Client: How does a binder grip a surface where tyrosines and aliphatic side chains lie among lysines and arginines? The target is an HTH araC/xylS-type domain-containing protein from the Bacteroidota/Chlorobiota group.

Target sequence: MTIYQAEINRIKRNCYSNKSRINTVVEARRSIEHSFDKALTLNLLSHHCFTSKYHLLRLFKRYYGQTPTQYLTEKRISIAKELLTNGYNVTDTCYEIGIESPSSFSTLFKMHTGVTPSQ

Starting 85-residue minibinder: GSSNRPRKSGISEPEVDEMIDTMPAKLHYLQKLPRSNRAMRRFVYEDIKKDLKEFKKKTKGDDDEEEFIENMQEDLDEIKAELDA

Co-folded model of the target and the binder:
């Protein structure tokens, strides 16, 4: 076993021996719920939760059955449905949910709901 | 006793989990190396790149695996830009 391989194994043990898994996941979920309209990335979520983005990805999937990005997208689409029902146009809806591109929004919306945002 | 049975139609879940654990550990190691140690940084970069190539071959389809691949590729691209600068 090389020094390199021994160090890799040490890092792996340290990453998975962190307790407080619930706190990490709860903080990430809270951040998504409060900041879904911002440019919220896995990097930013992990920094807020004082963890690596790869550790957060695994933990969040374990507890919620989906990735943080998937959760964020579902939150955004849920809010978008409400906005569209209340008369917001597609462009204003994109702005309100933090998606920069109406075409990307239309694709995501159809993927998650089965219909385009124009109803 | 542990039982590791290879599947005919795919890879074992423990092998996938091991790769998902190992690549970020290598990346962490690389990021802590002094920038002056360009030879070791390049070696680890190539080692991770090889791992990611193998991971792509062995796993297909799950959204979490695709998100992992995208994030790892993004980090590798950033490191490559530093190494080539």
């Amino acid at each position: 076993m090389t020094i390199y391989q021994a160090e890799i194994n040490r890092i792996k043990r340290n990453c998975y021996s962190n307790k407080s898994r619930i706190n990490t996941v709860v903080e990430a979920r809270r951040s998504i719920e409060h900041s879904f309209d911002k440019a919220l990335t896995l990097n930013l979520l992990s920094h807020h939760c004082f963890t690596s983005k790869y550790h957060l990805l695994r933990l969040f999937k374990r507890y919620y059955g989906q990735t943080p990005t998937q959760y964020l997208t579902e939150k955004r689409i849920s809010i978008a449905k409400e906005l569209l029902t209340n008369g917001y146009n597609v462009t204003d809806t994109c702005y309100e949910i933090g998606i920069e591109s109406p075409s990307s929004f239309s694709t995501l919306f159809k993927m998650h709901t089965g219909v385009t945002p124009s109803q | 006793g542990s039982s590791n049975r290879p599947r005919k139609s795919g890879i074992s879940e423990p092998e996938v989990d091991e790769m998902i654990d190992t690549m970020p550990a290598k990346l962490h190691y690389l990021q802590k190396l002094p920038r002056s140690n360009r030879a070791m940084r390049r070696f680890v970069y190539e080692d991770i790149k090889k791992d990611l190539k193998e991971f792509k071959k062995k796993t297909k389809g799950d959204d979490d695996e695709e998100e992992f691949i995208e994030n790892m590729q993004e980090d590798l691209d950033e490191i490559k830009a530093e190494l080539d600068a």

Consultant: It has to reconcile nonpolar packing with nearby charge. All structures and outcomes here are a model's predictions, plausible but untested by experiment. Each round alters the binder and is compared with the incumbent, the best design so far.

Client: The first change is Ile20 to Trp, in helix 1. The isoleucine rests against target Arg58.

Consultant: It is a predicted gain, and becomes the incumbent. Trp20 reaches target Leu57 as well as Arg58, though binder Glu67 stops packing against target Thr69. The broad indole probably covers more of the leucine and the arginine's hydrocarbon stem.

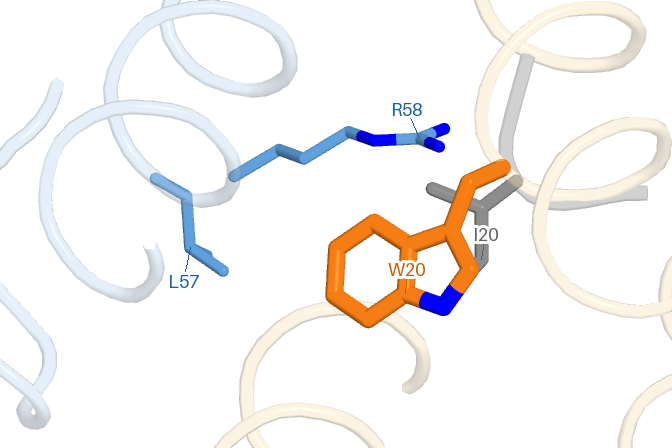
Ile20 to Trp beside target Leu57 and Arg58, with the old side chain gray, the new one orange and target residues blue. Here and below, any dashes link polar atoms that lie close in one sampled model; some don't hold up in repeat predictions, and the text doesn't count them.

Client: What about Lys26 to Glu, in the same helix? The lysine lies along target Tyr4 and Ile8.

Consultant: Predicted affinity decreases. Glu26 touches only Ile8, and binder Asp47 also packs less against Tyr4. Lysine's longer stem may make a better cover for that ring.

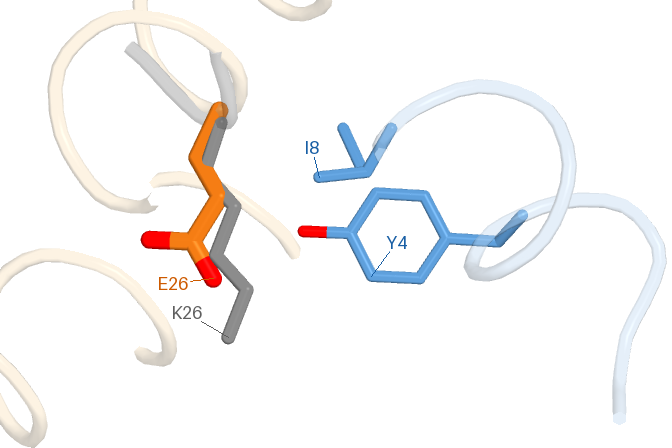
Lys26 to Glu, with target Tyr4 and Ile8.

Client: Take Arg5 to Ser with Glu18 to Met. Arg5, in a loop, sits near the like charge of target Lys61; Glu18, in helix 1, forms a salt bridge with target Lys12.

Consultant: The ranking is essentially unchanged, so the incumbent stays. Neither new residue holds a steady contact. Relieving a repulsion may offset losing a bridge, or both may matter little.

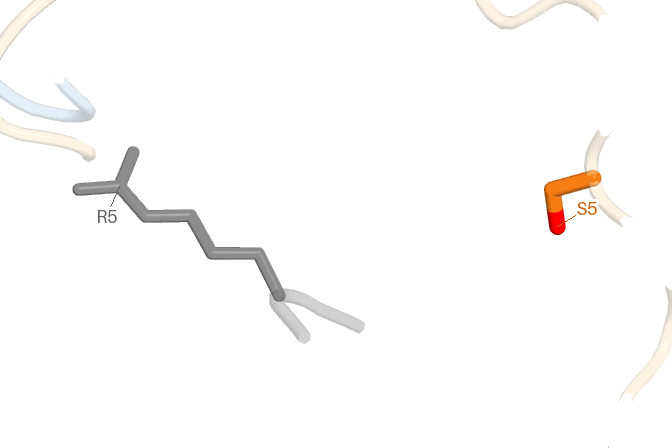
Arg5 to Ser, with the old binder laid onto the new pose and no target residue close enough to draw.

Client: And Trp20 to Phe with Asn71 to Asp? Trp20 covers target Leu57 and Arg58. Asn71, in helix 3, packs against target Lys53 and Tyr54, with a hydrogen bond to the lysine and a backbone one to the tyrosine.

Consultant: The calculation disfavors the pair. Phe20 loses Leu57, Asp71 loses Lys53, and binder Glu67 gives up its hydrogen bonds to target Thr67 and Thr69. This round cannot divide the blame.

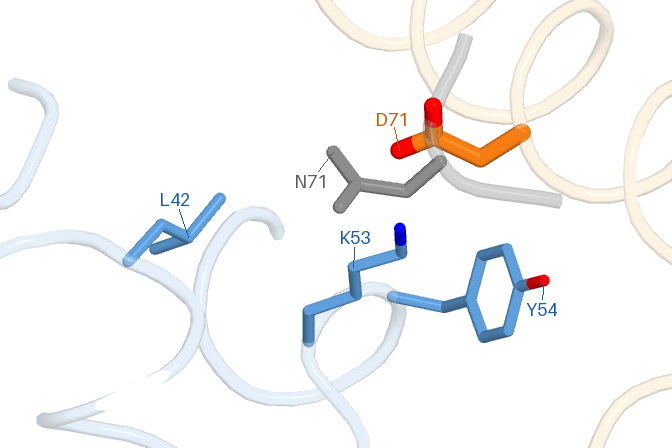
Asn71 to Asp, with target Leu42, Lys53 and Tyr54.

Client: Further along helix 3 comes Asp75 to Ser. The aspartate makes a salt bridge with target Lys53 and a hydrogen bond to Tyr54.

Consultant: The modelled interaction gets weaker. Serine keeps the hydrogen bond but has no charge for the lysine, which is the likely cost. A new bridge from binder Asp21 to target Arg21 does not make up for it.

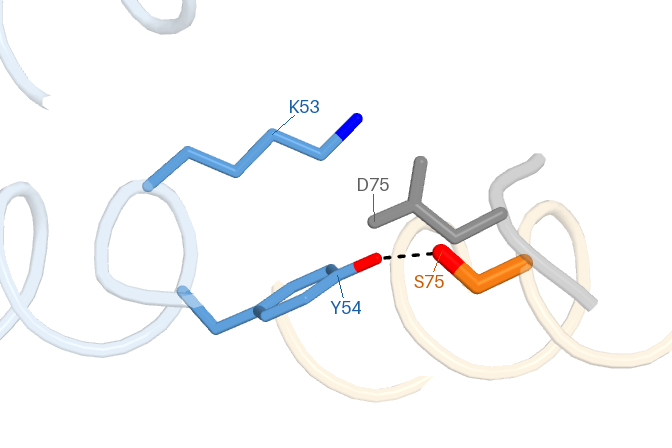
Asp75 to Ser, with target Lys53 and Tyr54.

Client: How do Glu67 to Trp and Phe68 to Trp fare together? In helix 3, Glu67 packs against target Leu57 and Thr67 and hydrogen-bonds to Thr67 and Thr69, while Phe68 leans on target Tyr54.

Consultant: They rank worse. Trp68 still meets Tyr54 and Trp67 lies against target Leu42 and Leu57, but the threonine bonds vanish. Nonpolar contact may be a poor substitute for them, although neither change is isolated.

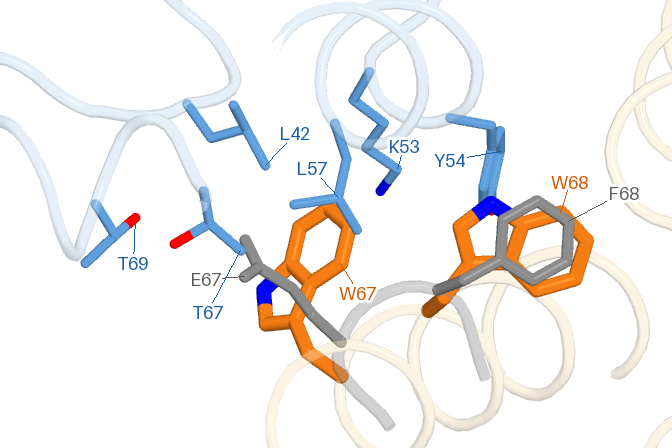
Glu67 to Trp and Phe68 to Trp, with target Leu42, Lys53, Tyr54, Leu57, Thr67 and Thr69.

Client: What of Ser2 to Trp, at a loop position with no steady target contact?

Consultant: Predicted affinity is about the same, and the incumbent stands. The tryptophan finds no lasting partner either, presumably because this end of the chain is off the interface.

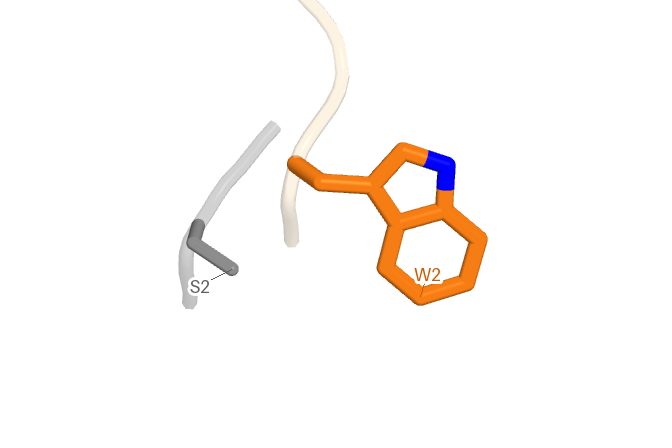
Ser2 to Trp, with the old binder laid onto the new pose and no target residue within drawing range.

Client: Next, Asp21 to His with Glu67 to Asp. Asp21, in helix 1, pairs with target Arg58; Glu67 holds the two target threonines and touches Leu57.

Consultant: That is a large predicted loss. The model cannot place the binder reliably, so there are no new contacts to trust. A shorter acid might fall short of the threonines, but the histidine could also contribute.

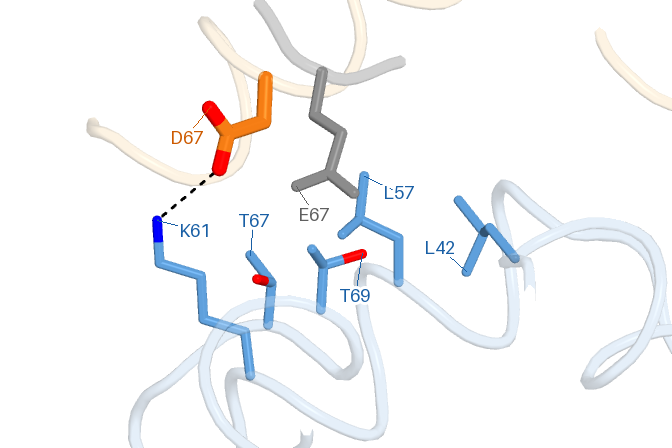
Glu67 to Asp, with target Leu42, Leu57, Lys61, Thr67 and Thr69.

Client: And Asn71 to Asp alone, where the amide sits against target Lys53 and Tyr54?

Consultant: It is disfavored by the calculation, even with Trp20 in place. Asp71 retains the packing and backbone bond but loses the hydrogen bond to Lys53, and binder Glu67 lets go of target Thr67. Despite the nearby lysine, a neutral amide seems to suit this spot better, perhaps because binder Glu67 and Asp75 already crowd it with negative charge.

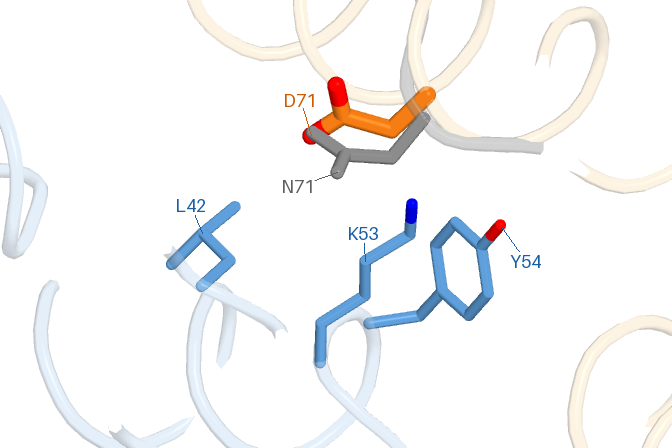
Asn71 to Asp on its own, with target Leu42, Lys53 and Tyr54.

Client: Consider Lys26 to Glu with Phe68 to Gln. Lys26 contacts target Tyr4 and Ile8, and Phe68 contacts target Tyr54.

Consultant: Predicted affinity decreases sharply, and no dependable binding arrangement emerges. Glu26 alone costs less, so removing the ring beside Tyr54 plausibly adds to the damage, though Gln68 is not seen by itself.

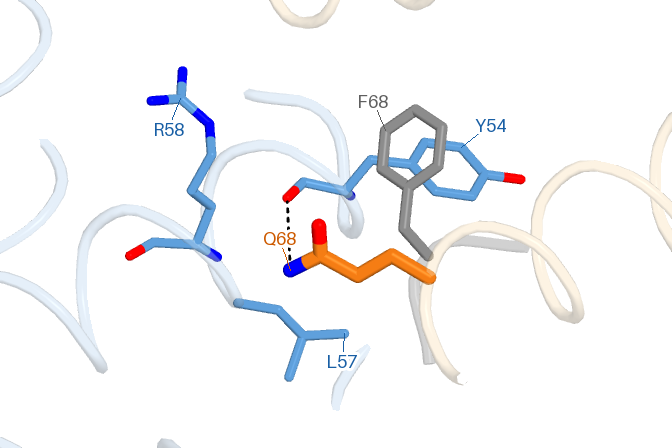
Phe68 to Gln, with target Tyr54, Leu57 and Arg58.

Client: What happens with Asp21 to Tyr, where the aspartate bridges to target Arg58?

Consultant: The modelled interaction gets stronger, and this design takes over as incumbent. Tyr21 packs against target Tyr16 and His55 and hydrogen-bonds to the histidine. Binder Glu13 now pairs with Arg58, and binder Trp20 gains a hydrogen bond to the backbone of target Tyr54. The design appears to gain aromatic packing while keeping the arginine's charge matched.

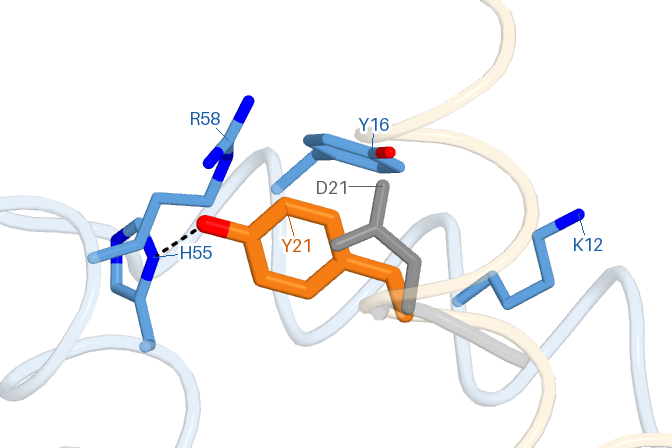
Asp21 to Tyr, with target Lys12, Tyr16, His55 and Arg58.

Client: Then Asp63 to Glu, in helix 3. The aspartate bridges to target Lys61, and both touches and hydrogen-bonds to target Gln70.

Consultant: It ranks worse. Glu63 keeps Lys61 but loses Gln70. The extra methylene probably puts the carboxylate where it cannot serve both.

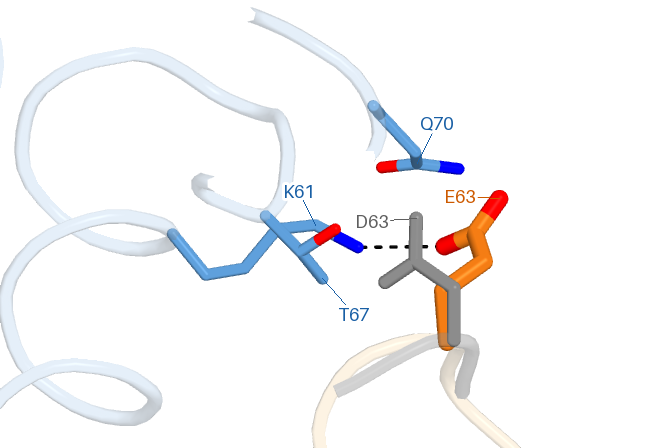
Asp63 to Glu, with target Lys61, Thr67 and Gln70.

Client: How does Ser2 to Trp do on this incumbent? The serine still has no regular partner.

Consultant: The calculation shows no real preference, so Ser2 stays. Once more the indole settles on nothing in the target.

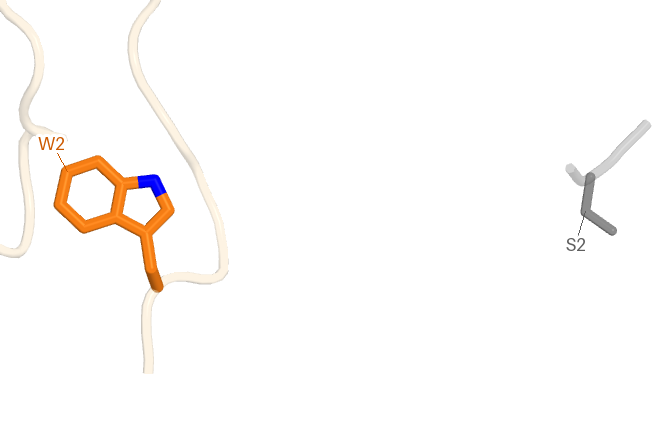
Ser2 to Trp, with the old binder overlaid on the new pose and no target residue near enough to show.

Client: What about Glu67 to Gln? The glutamate lies against target Leu57 and hydrogen-bonds to target Thr67 and Thr69.

Consultant: The modelled interaction gets far weaker, and the binder's placement becomes uncertain. Glutamine is nearly the same size, so the charged carboxylate, a strong acceptor for threonine hydroxyls, is likely what counts. The earlier designs with Trp or Asp here fit a need for both charge and reach, though each has a second change.

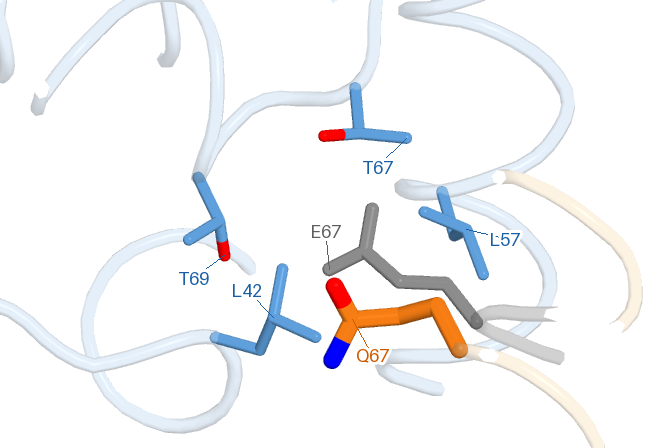
Glu67 to Gln, with target Leu42, Leu57, Thr67 and Thr69.

Client: In helix 2 there is Asp47 to Phe. The aspartate hydrogen-bonds to target Tyr4.

Consultant: The result is a predicted loss. Phe47 only grazes Tyr4, and binder Phe43 loses its contact with that ring. The change seems to surrender a hydrogen bond without gaining useful packing.

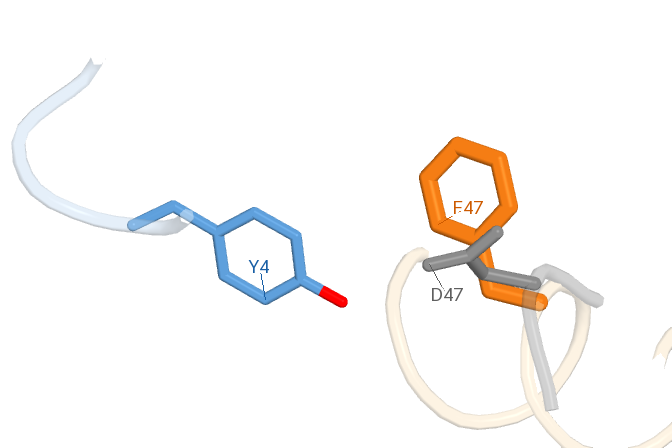
Asp47 to Phe, with target Tyr4.

Client: And Pro14 to Ala in helix 1, with Ile79 to Val in helix 3? Neither is in steady contact with the target.

Consultant: The pair is favored by the calculation and becomes the incumbent. Neither replacement engages the target, so contacts do not explain the result. Alanine might steady the helix next to binder Glu13, but that is conjecture, and the valine could equally be responsible.

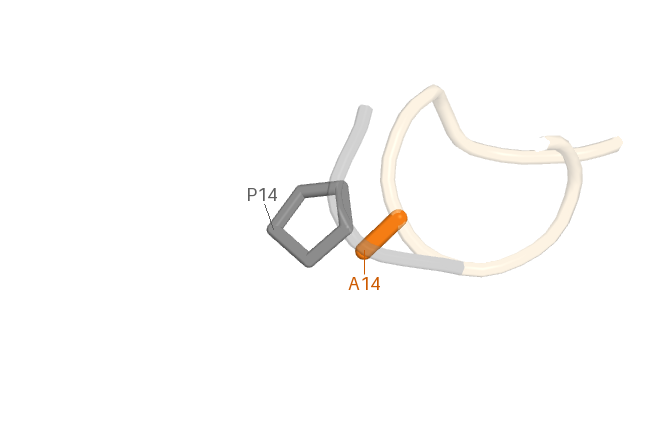
Pro14 to Ala, with no target residue close enough to draw.

Client: Now Glu13 to Gln, in helix 1, where the glutamate forms a salt bridge with target Arg58.

Consultant: It ranks far worse. Gln13 scarcely meets the arginine. With Tyr in place of binder Asp21, Arg58 probably depends heavily on this charge, which an amide cannot supply.

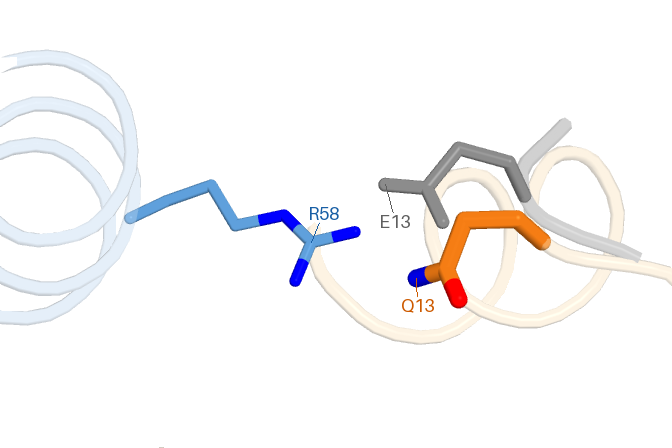
Glu13 to Gln, with target Arg58.

Client: What about Ser2 to Trp with Arg38 to Lys, in helix 2? Neither has a lasting target contact.

Consultant: Predicted affinity holds about level, and neither change is kept. Both new side chains also lack steady partners, which likely explains the indifference.

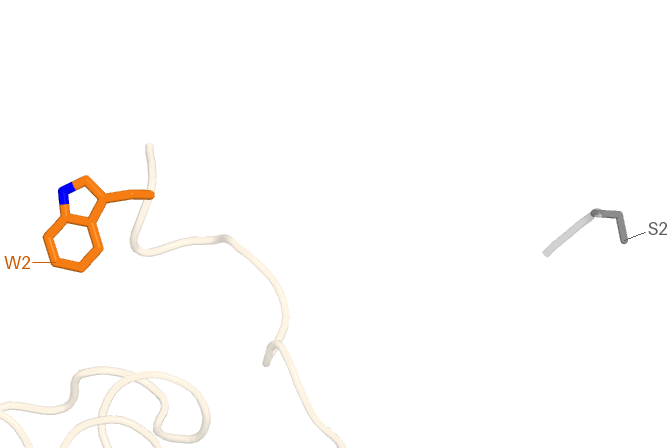
Ser2 to Trp, with the old binder superposed on the new pose and no target residue near enough to draw.

Client: And Tyr21 to Ser? The tyrosine packs against target Tyr16, His55 and Arg58 and hydrogen-bonds to His55.

Consultant: Predicted affinity decreases. Ser21 touches target Lys12 and Tyr16 but loses His55 and Arg58. A hydroxyl alone seems insufficient without the ring that fills the space and carries it to the histidine.

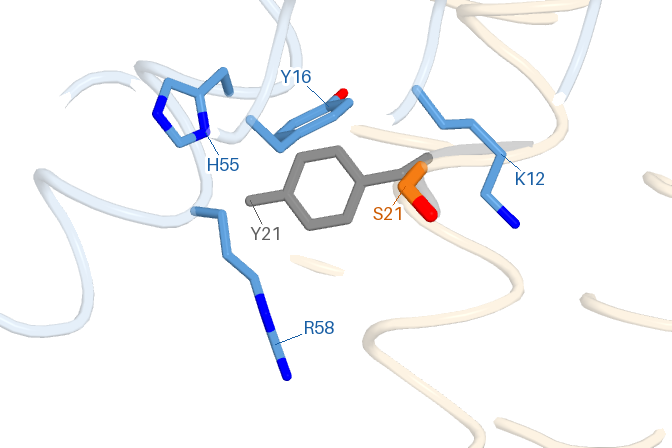
Tyr21 to Ser, with target Lys12, Tyr16, His55 and Arg58.

Client: Which design is best overall?

Consultant: The one carrying Ile20 to Trp, Asp21 to Tyr, Pro14 to Ala and Ile79 to Val. It ranks far better than the start, and its interface is predicted with confidence.

Final sequence: GSSNRPRKSGISEAEVDEMWYTMPAKLHYLQKLPRSNRAMRRFVYEDIKKDLKEFKKKTKGDDDEEEFIENMQEDLDEVKAELDA

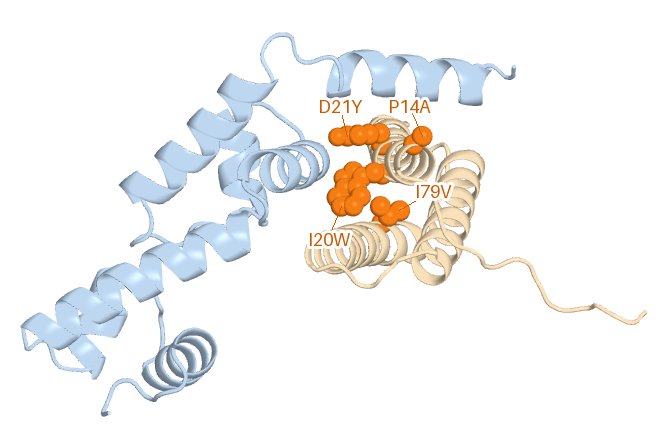
The whole final complex, with the target pale blue, the binder pale orange and side chains that differ from the start as orange spheres.

Client: So what does this target want from a binder?

Consultant: The predictions favor large aromatics in helix 1: Trp20 over target Leu57 and Arg58, and Tyr21 against target Tyr16 and His55. They also favor precisely placed acids: Glu13 for target Arg58, Glu67 for Thr67 and Thr69, Asp63 for Lys61 and Gln70, and Asp75 for Lys53.

Around target Tyr54, they favor keeping the binder's neutral Asn71 and, less certainly, Phe68. At target Tyr4, they favor the long stem of binder Lys26 and a hydrogen bond from binder Asp47.

They argue against neutralizing those acids, above all Glu13 and Glu67, against lengthening Asp63, shrinking Tyr21, or putting acids at binder positions 26 and 71. Added bulk is favored where it finds a surface to cover, but not where it displaces the hydrogen bond to target Tyr4.